# Mutating a nanobody against a DUF192 domain-containing protein

The target, a DUF192 domain-containing protein from Undibacterium: MPNHLFTKLLVLSCSAIYAHIAIATEPSLKRQQFQIGTNIIDAELALTAEERQRGLMFRESLGENQGMMFQFAHADHYCMWMKNTLIPLSIAFIDEQGKIINIEEMKAHSEETTCAKNKARYALEMNTGWYQQRQIEPGQHIHGLPLDSNKQ

The starting nanobody: DVQLVESGGGSVQAGGSLRLSCAASGRTSGLIASAWFRQAPGKEREFVVAIRWSDGSTSYADSVKGRFTISVDNAKDTVYLQMNSLKPEDTAVYYCAALRMIGRWSKLYQYWGLGTQVTVSS

Predicted structure:
Amino acid sequence: MPNHLFTKLLVLSCSAIYAHIAIATEPSLKRQQFQIGTNIIDAELALTAEERQRGLMFRESLGENQGMMFQFAHADHYCMWMKNTLIPLSIAFIDEQGKIINIEEMKAHSEETTCAKNKARYALEMNTGWYQQRQIEPGQHIHGLPLDSNKQ
Amino acid sequence: DVQLVESGGGSVQAGGSLRLSCAASGRTSGLIASAWFRQAPGKEREFVVAIRWSDGSTSYADSVKGRFTISVDNAKDTVYLQMNSLKPEDTAVYYCAALRMIGRWSKLYQYWGLGTQVTVSS
Repeated sequence: MPNHLFTKLLVLSCSAIYAHIAIATEPSLKRQQFQIGTNIIDAELALTAEERQRGLMFRESLGENQGMMFQFAHADHYCMWMKNTLIPLSIAFIDEQGKIINIEEMKAHSEETTCAKNKARYALEMNTGWYQQRQIEPGQHIHGLPLDSNKQ
Repeated sequence: DVQLVESGGGSVQAGGSLRLSCAASGRTSGLIASAWFRQAPGKEREFVVAIRWSDGSTSYADSVKGRFTISVDNAKDTVYLQMNSLKPEDTAVYYCAALRMIGRWSKLYQYWGLGTQVTVSS
């Protein structure tokens, strides 16, 4: 959110620029491109326990092909919820070979749990409906895995 | 962190009843679901029943539906399993499990008790 006093001072020429700059300067995780079929994805990487536990909490929007890729330390049956998550999301649970296990739609703010149906090593959160619109189904693969371990 | 302690196991004849308890202690804030699993000798652990703490909604395995009832006492952080019309096939070690959510993620049932033996003789 832009600085209110700052925005008022720049009303003639810089209001839109500052609002744009404020959005663009949010401190961020590393990003990587992924691909499923012909679909290109630009995702933030949640690699540490702290990063995964925050996830997309408090985000007010995502770009059309933007999302978050979660990497877990070990493959397991993971569950998540949408508490403190302001936008509805779709998630794909992904096994160690990069194969989609299950895809679920999740309502903003929901305290219902959503779980992998088999051992997942990754999960990819996108805007609600993203997978369905592109006819992406369990059993398809995500290219760009495994993640580059040299990220900071 | 969270400790789960089962009690109430024992021996009973077929057709009898037992009531198991699972007391949670430690950092119990954030507990959202509890479950019972069981394991007979030489078999894999199997799901029996789960309950959501917030609204008491339940899910039962078909083999126990209508005979077993799960409940929770939020004030005591304790989950109960009333087992009626017991059969020899119900003989197993019964484990309490719990799911705690603080951030976005958890493993499914990350906390387990040590189990309590239930023996049903014909």

The site combines a target helix carrying Arg52 and Gln53 with a stretch from Asp76 to Trp81. The nanobody reaches it mainly through its CDR3 loop, whose backbone pairs with target His77, Cys79 and Trp81. Binder Arg104 forms a salt bridge with target Glu125, and binder Trp105 sits in a largely hydrophobic pocket lined by target Phe70, Phe72, Tyr78 and Met80.

Residues are numbered sequentially along each chain, not by an antibody scheme. Every structure and outcome here is computed, and none is measured in the lab.

## W105L, K107P and Q110A

With W105L, K107P and Q110A in CDR3, predicted affinity is higher than at the start. Leu105 keeps the core pocket contacts but loses tryptophan's reach to target Cys79, Ile91, Phe93 and Ala123, and its hydrogen bond to target Arg52. Pro107 stays against target Tyr78 while giving up a salt bridge to Asp76, and position 110 has no steady contact either way.

These losses don't explain the gain, though proline may stiffen the loop helpfully. This variant becomes the running best.

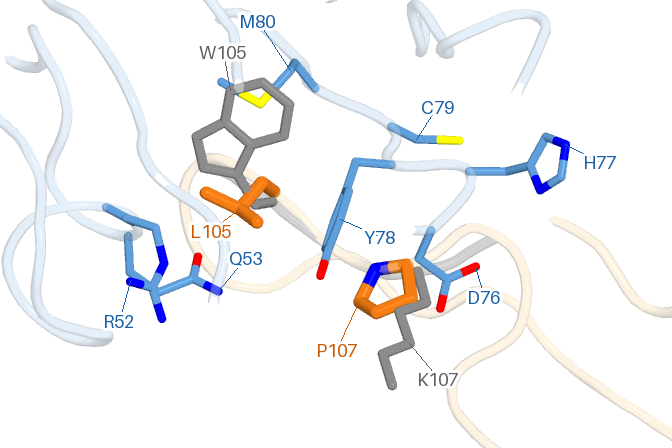
W105L and K107P, with old side chains gray, new ones orange and target residues blue, including Arg52, Asp76, Tyr78 and Met80. Each close-up shows one of several predicted models, with close polar atoms joined by dashes; the text follows the consensus of the predictions, so the two can differ.

## I32N, R104K and S106G

Adding I32N in CDR1 with R104K and S106G makes the modelled interaction much weaker, leaving no reliable placement. Binder Ile32 only grazes target Trp81 and Thr113, while Ser106 pairs its backbone with target Cys79. Binder Arg104 bonds to both Glu125 and the Trp81 backbone on the target. Lysine may be unable to span those partners, and glycine may loosen the loop.

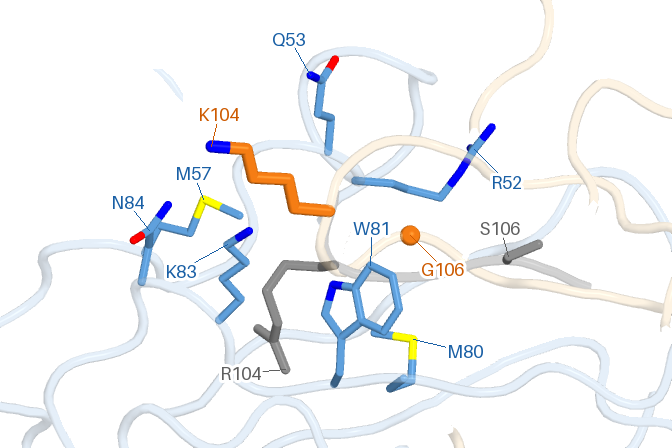
R104K and S106G near target Gln53, Met57, Met80 and Trp81.

## G103L, R104F and L108W

Predicted affinity is far lower with G103L, R104F and L108W. In the running best, Gly103 hydrogen-bonds to target Trp81 through its backbone, and Leu108 lies against target His77 and Cys79. Both gain bulk, while phenylalanine at 104 cannot form a salt bridge. The resulting complex is too uncertain to show new contacts.

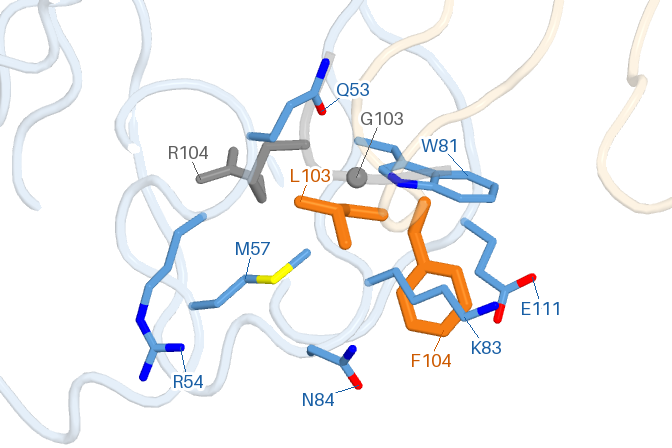
R104F and G103L laid onto the earlier pose, near target Gln53, Met57 and Trp81.

## G103Q, L105H and S106M

Together, G103Q, L105H and S106M weaken the modelled interaction sharply, and no dependable pose emerges. Histidine brings polarity to a position facing the target's hydrophobic pocket. The other mutations put long side chains where the binder's backbone approaches target Trp81 and Cys79, possibly crowding it.

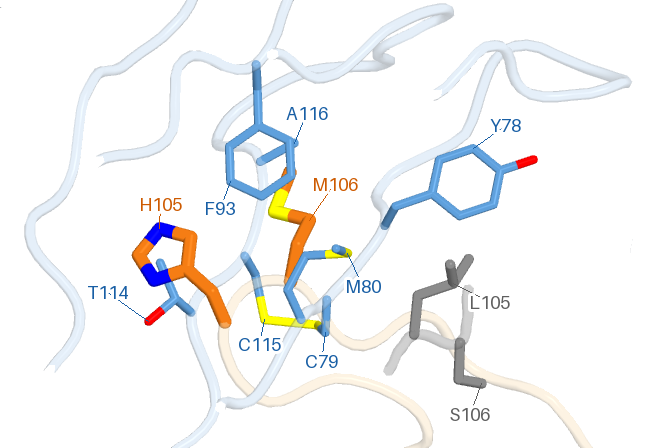
L105H and S106M overlaid on the earlier pose, with target Tyr78, Cys79 and Met80.

## M101S and L105F

The pair M101S and L105F gives much lower predicted affinity and an unsettled pose. Serine is probably too short to replace binder Met101 against target Met80 and Trp81. Phenylalanine may fit the pocket awkwardly, but size alone is a poor explanation, since the starting design fits tryptophan there.

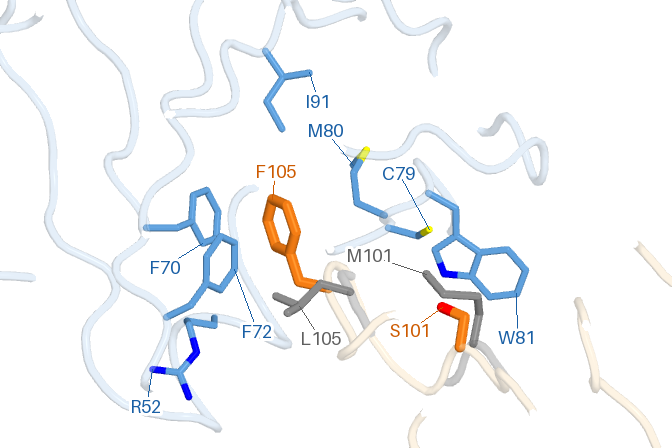
L105F and M101S with target Phe70, Phe72, Met80 and Trp81.

## G103P and L108P

With G103P and L108P, the modelled interaction gets far weaker and its geometry becomes unclear. Both binder positions normally make backbone hydrogen bonds, 103 to target Trp81 and 108 to target His77. Proline lacks an amide hydrogen and restricts backbone angles, so it could disrupt either.

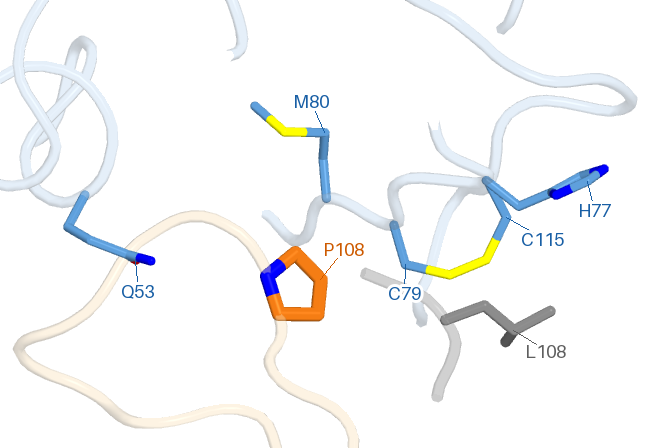
L108P placed on the earlier pose, beside target His77, Cys79 and Cys115.

## L105H, S106T and L108Y

Combining L105H, S106T and L108Y lowers predicted affinity greatly, with no trustworthy arrangement. Polar rings replace the leucines that meet the target's pocket and its His77 and Cys79. Threonine adds a branch beside the backbone pairing with target Cys79. Any of these could contribute.

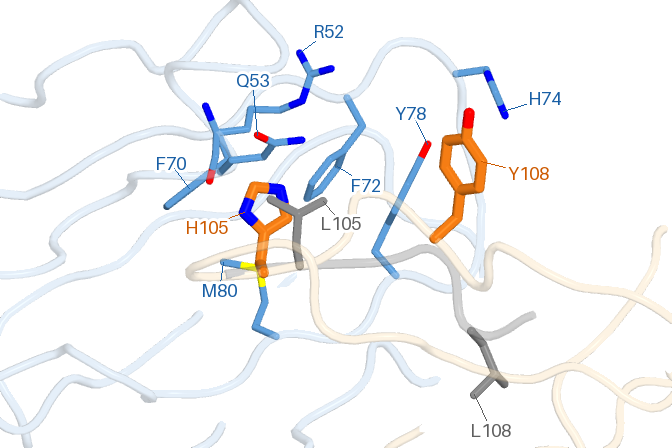
L105H and L108Y near target Phe70, Phe72, His74 and Tyr78.

## L99I and R104E

The variant with L99I and R104E has a much weaker modelled interaction and cannot be placed reliably. Binder Leu99 only brushes target Thr113, so the charge reversal is the likelier cause: glutamate at 104 would face the negatively charged target Glu125.

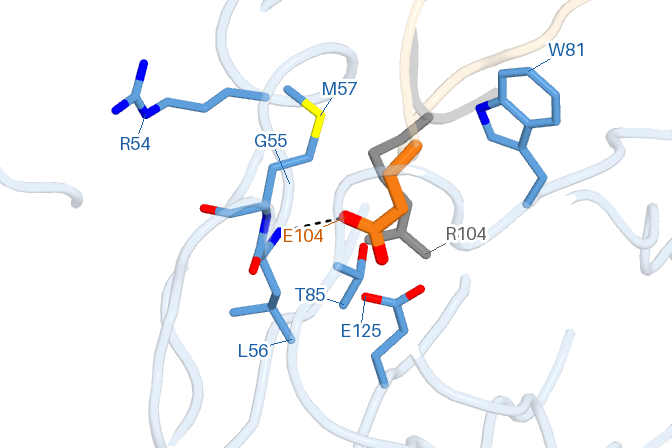
R104E with target Met57, Trp81 and Glu125.

## L105N, P107D and L108I

Predicted affinity falls steeply with L105N, P107D and L108I, and the pose is unresolved. Binder Leu105 and Pro107 both rest against target Tyr78, so polar and charged replacements plausibly cost hydrophobic contact. Isoleucine at 108 stays nonpolar but branches closer to the backbone that pairs with target His77.

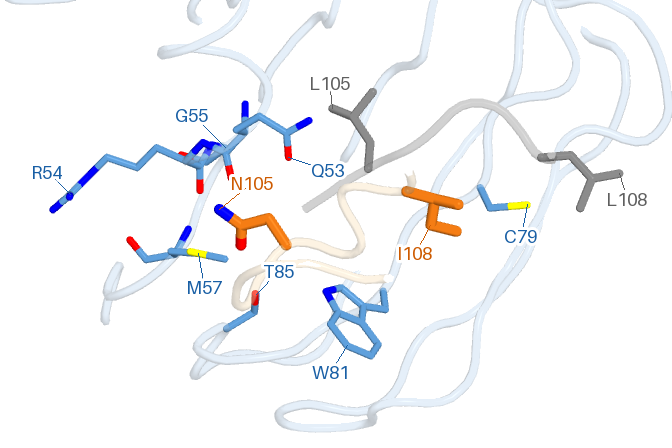
L105N and L108I laid onto the earlier pose, with target Gln53, Met57, Cys79 and Trp81.

## G103D and L108V

G103D with L108V leaves the modelled interaction far weaker, without a dependable structure. Aspartate adds bulk and charge where the loop runs close to target Trp81. Valine may fall short of leucine's reach toward target His77 and Cys79.

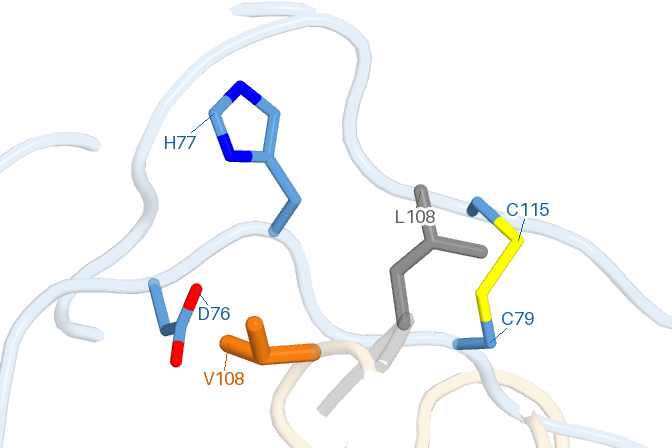
L108V overlaid on the earlier pose, near target Asp76, His77 and Cys79.

## G103W, R104F and L105K

After G103W, R104F and L105K, predicted affinity is much lower. No clear pose survives, but the chemistry suggests several problems. A large ring replaces glycine near target Trp81, the salt bridge to target Glu125 becomes impossible, and a charge faces the hydrophobic pocket.

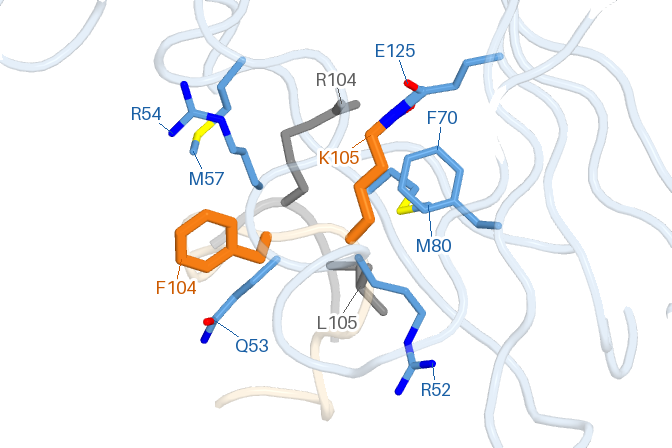
R104F and L105K with target Gln53, Phe70, Met80 and Glu125.

## L108F

On its own, L108F makes the modelled interaction much weaker and the placement uncertain. Binder Leu108 pairs its backbone with target His77 while nestling against His77 and Cys79. Phenylalanine is also hydrophobic, so the loss suggests that shape matters here, and that a flat ring substitutes poorly for leucine.

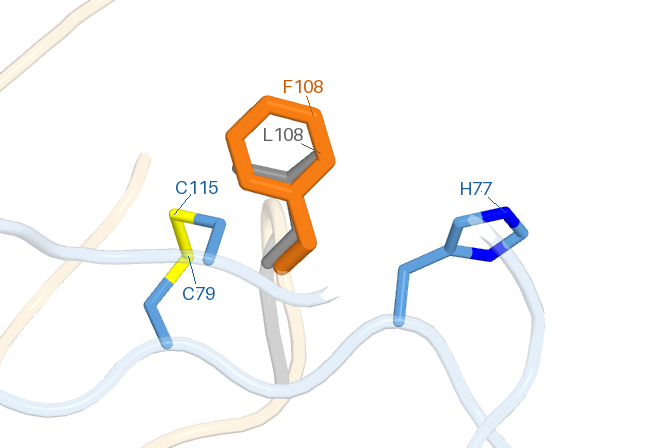
L108F beside target His77, Cys79 and Cys115.

## L31I

On its own, L31I in CDR1 gives higher predicted affinity. Neither side chain touches the target consistently, so contacts don't explain the result. An indirect effect on the shape of CDR1 is possible. The mutation joins the running best.

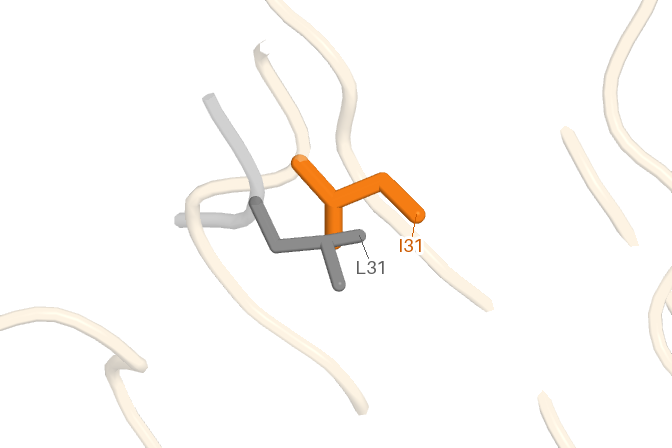
L31I, with no target residue close enough to draw.

## R52K and L105V

The modelled interaction gets stronger with R52K in CDR2 and L105V in CDR3. Binder Arg52, which forms a salt bridge with target Glu112 at the start, only skims it in the running best, and lysine makes no lasting contact.

Val105 loses target Phe70 but still meets target Arg52, Phe72, Tyr78 and Met80, and keeps its backbone bond to Gln53. A compact hydrophobic residue appears sufficient, although the contacts don't reveal which mutation helps. Both are carried forward.

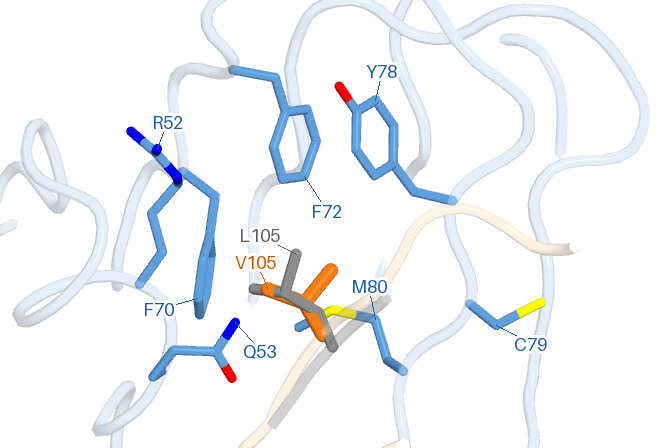
L105V among target Arg52, Phe70, Phe72, Tyr78 and Met80.

## I102V

Predicted affinity is essentially unchanged by I102V. Either residue makes only glancing contact with target Gln53, so the missing methyl group probably does little at the interface. The running best keeps Ile102.

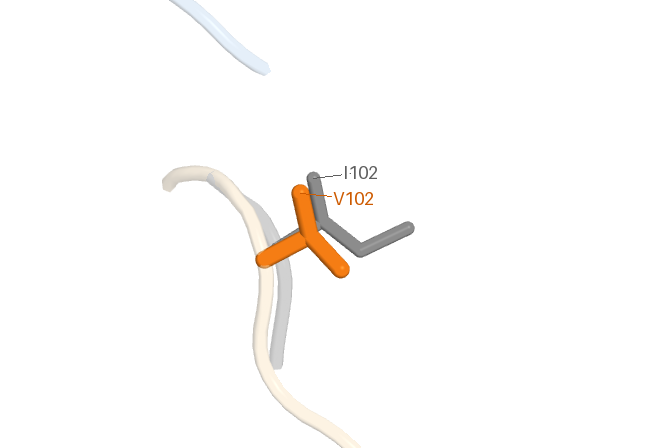
I102V, with no target residue near enough to be shown.

## G103A, V105A and L108R

With G103A, V105A and L108R, predicted affinity is far lower. Ala103 now presses against target Gln53, and binder positions 103, 104 and 105 each lose a backbone hydrogen bond to that residue. Ala105 keeps target Phe72 and Met80 but loses Arg52 and Tyr78, and binder Ile32 parts from target Trp81.

Arg108 retains leucine's contacts and adds target Cys115, while binder Leu99 gains target Cys79. These additions apparently cannot offset the losses.

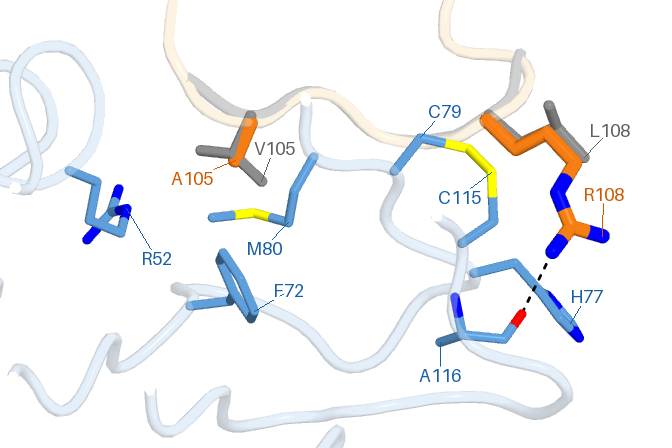
V105A and L108R with target Phe72, His77, Met80 and Cys115.

## G103V

The single mutation G103V greatly weakens the modelled interaction, leaving no credible pose. In the running best, the Gly103 backbone bonds to target Gln53 and Trp81. There may be little room for a side chain between them, or the loop may need backbone angles that glycine adopts most easily.

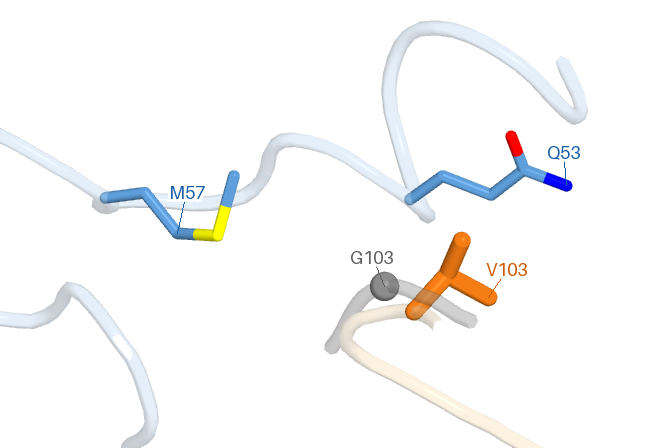
G103V near target Gln53 and Met57.

## L99G, I102E and G103S

L99G, I102E and G103S together give much lower predicted affinity. Positions 99 and 102 lose their faint contacts with target Thr113 and Gln53, while binder Ile32 gains contact with Thr113. Ser103 keeps the bond to target Trp81 but leans on Gln53, and positions 103 and 104 each lose a backbone bond to that glutamine. The resemblance to the alanine variant suggests that even a small side chain disturbs this spot.

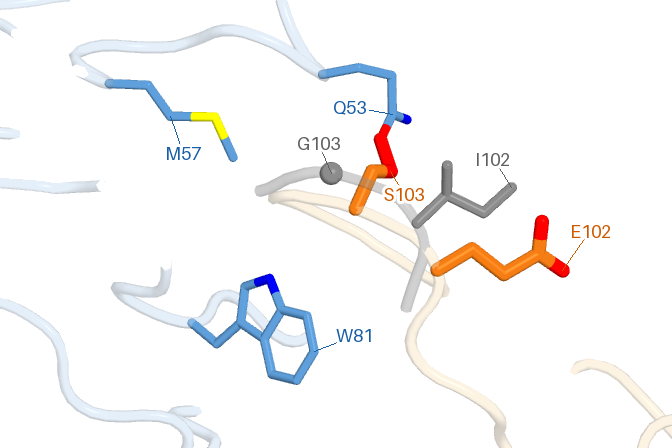
G103S and I102E with target Gln53, Met57 and Trp81.

## The final design

The best design overall: DVQLVESGGGSVQAGGSLRLSCAASGRTSGIIASAWFRQAPGKEREFVVAIKWSDGSTSYADSVKGRFTISVDNAKDTVYLQMNSLKPEDTAVYYCAALRMIGRVSPLYAYWGLGTQVTVSS

It carries L31I, R52K, W105V, K107P and Q110A. Its interface is modelled with confidence, and its predicted affinity is far higher than the starting nanobody's.

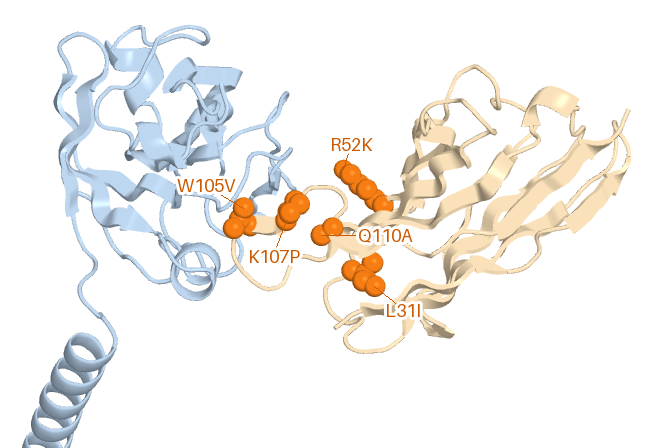
The whole final complex, with the target pale blue, the binder pale orange and side chains that differ from the start as orange spheres.

## What this target wants from a binder

The predictions favor a CDR3 whose backbone hydrogen-bonds to target Gln53, His77, Cys79 and Trp81. The clearest side-chain preferences are glycine at binder position 103 and leucine at 108. Every variant replacing either fares much worse, including a single mutation at each.

The other interface preferences are inferred from combined mutations. They point to arginine at 104 for target Glu125 and Trp81, methionine at 101 against target Met80 and Trp81, a small serine at 106, and proline at 107 beside target Tyr78. Position 105 suits valine or leucine, without needing to fill the whole pocket. Away from the main contacts, isoleucine is favored at 31, and 102 tolerates valine.

The predictions argue against adding a side chain at 103, reshaping Leu108, replacing Arg104 even with lysine, or putting polar or charged residues at 105.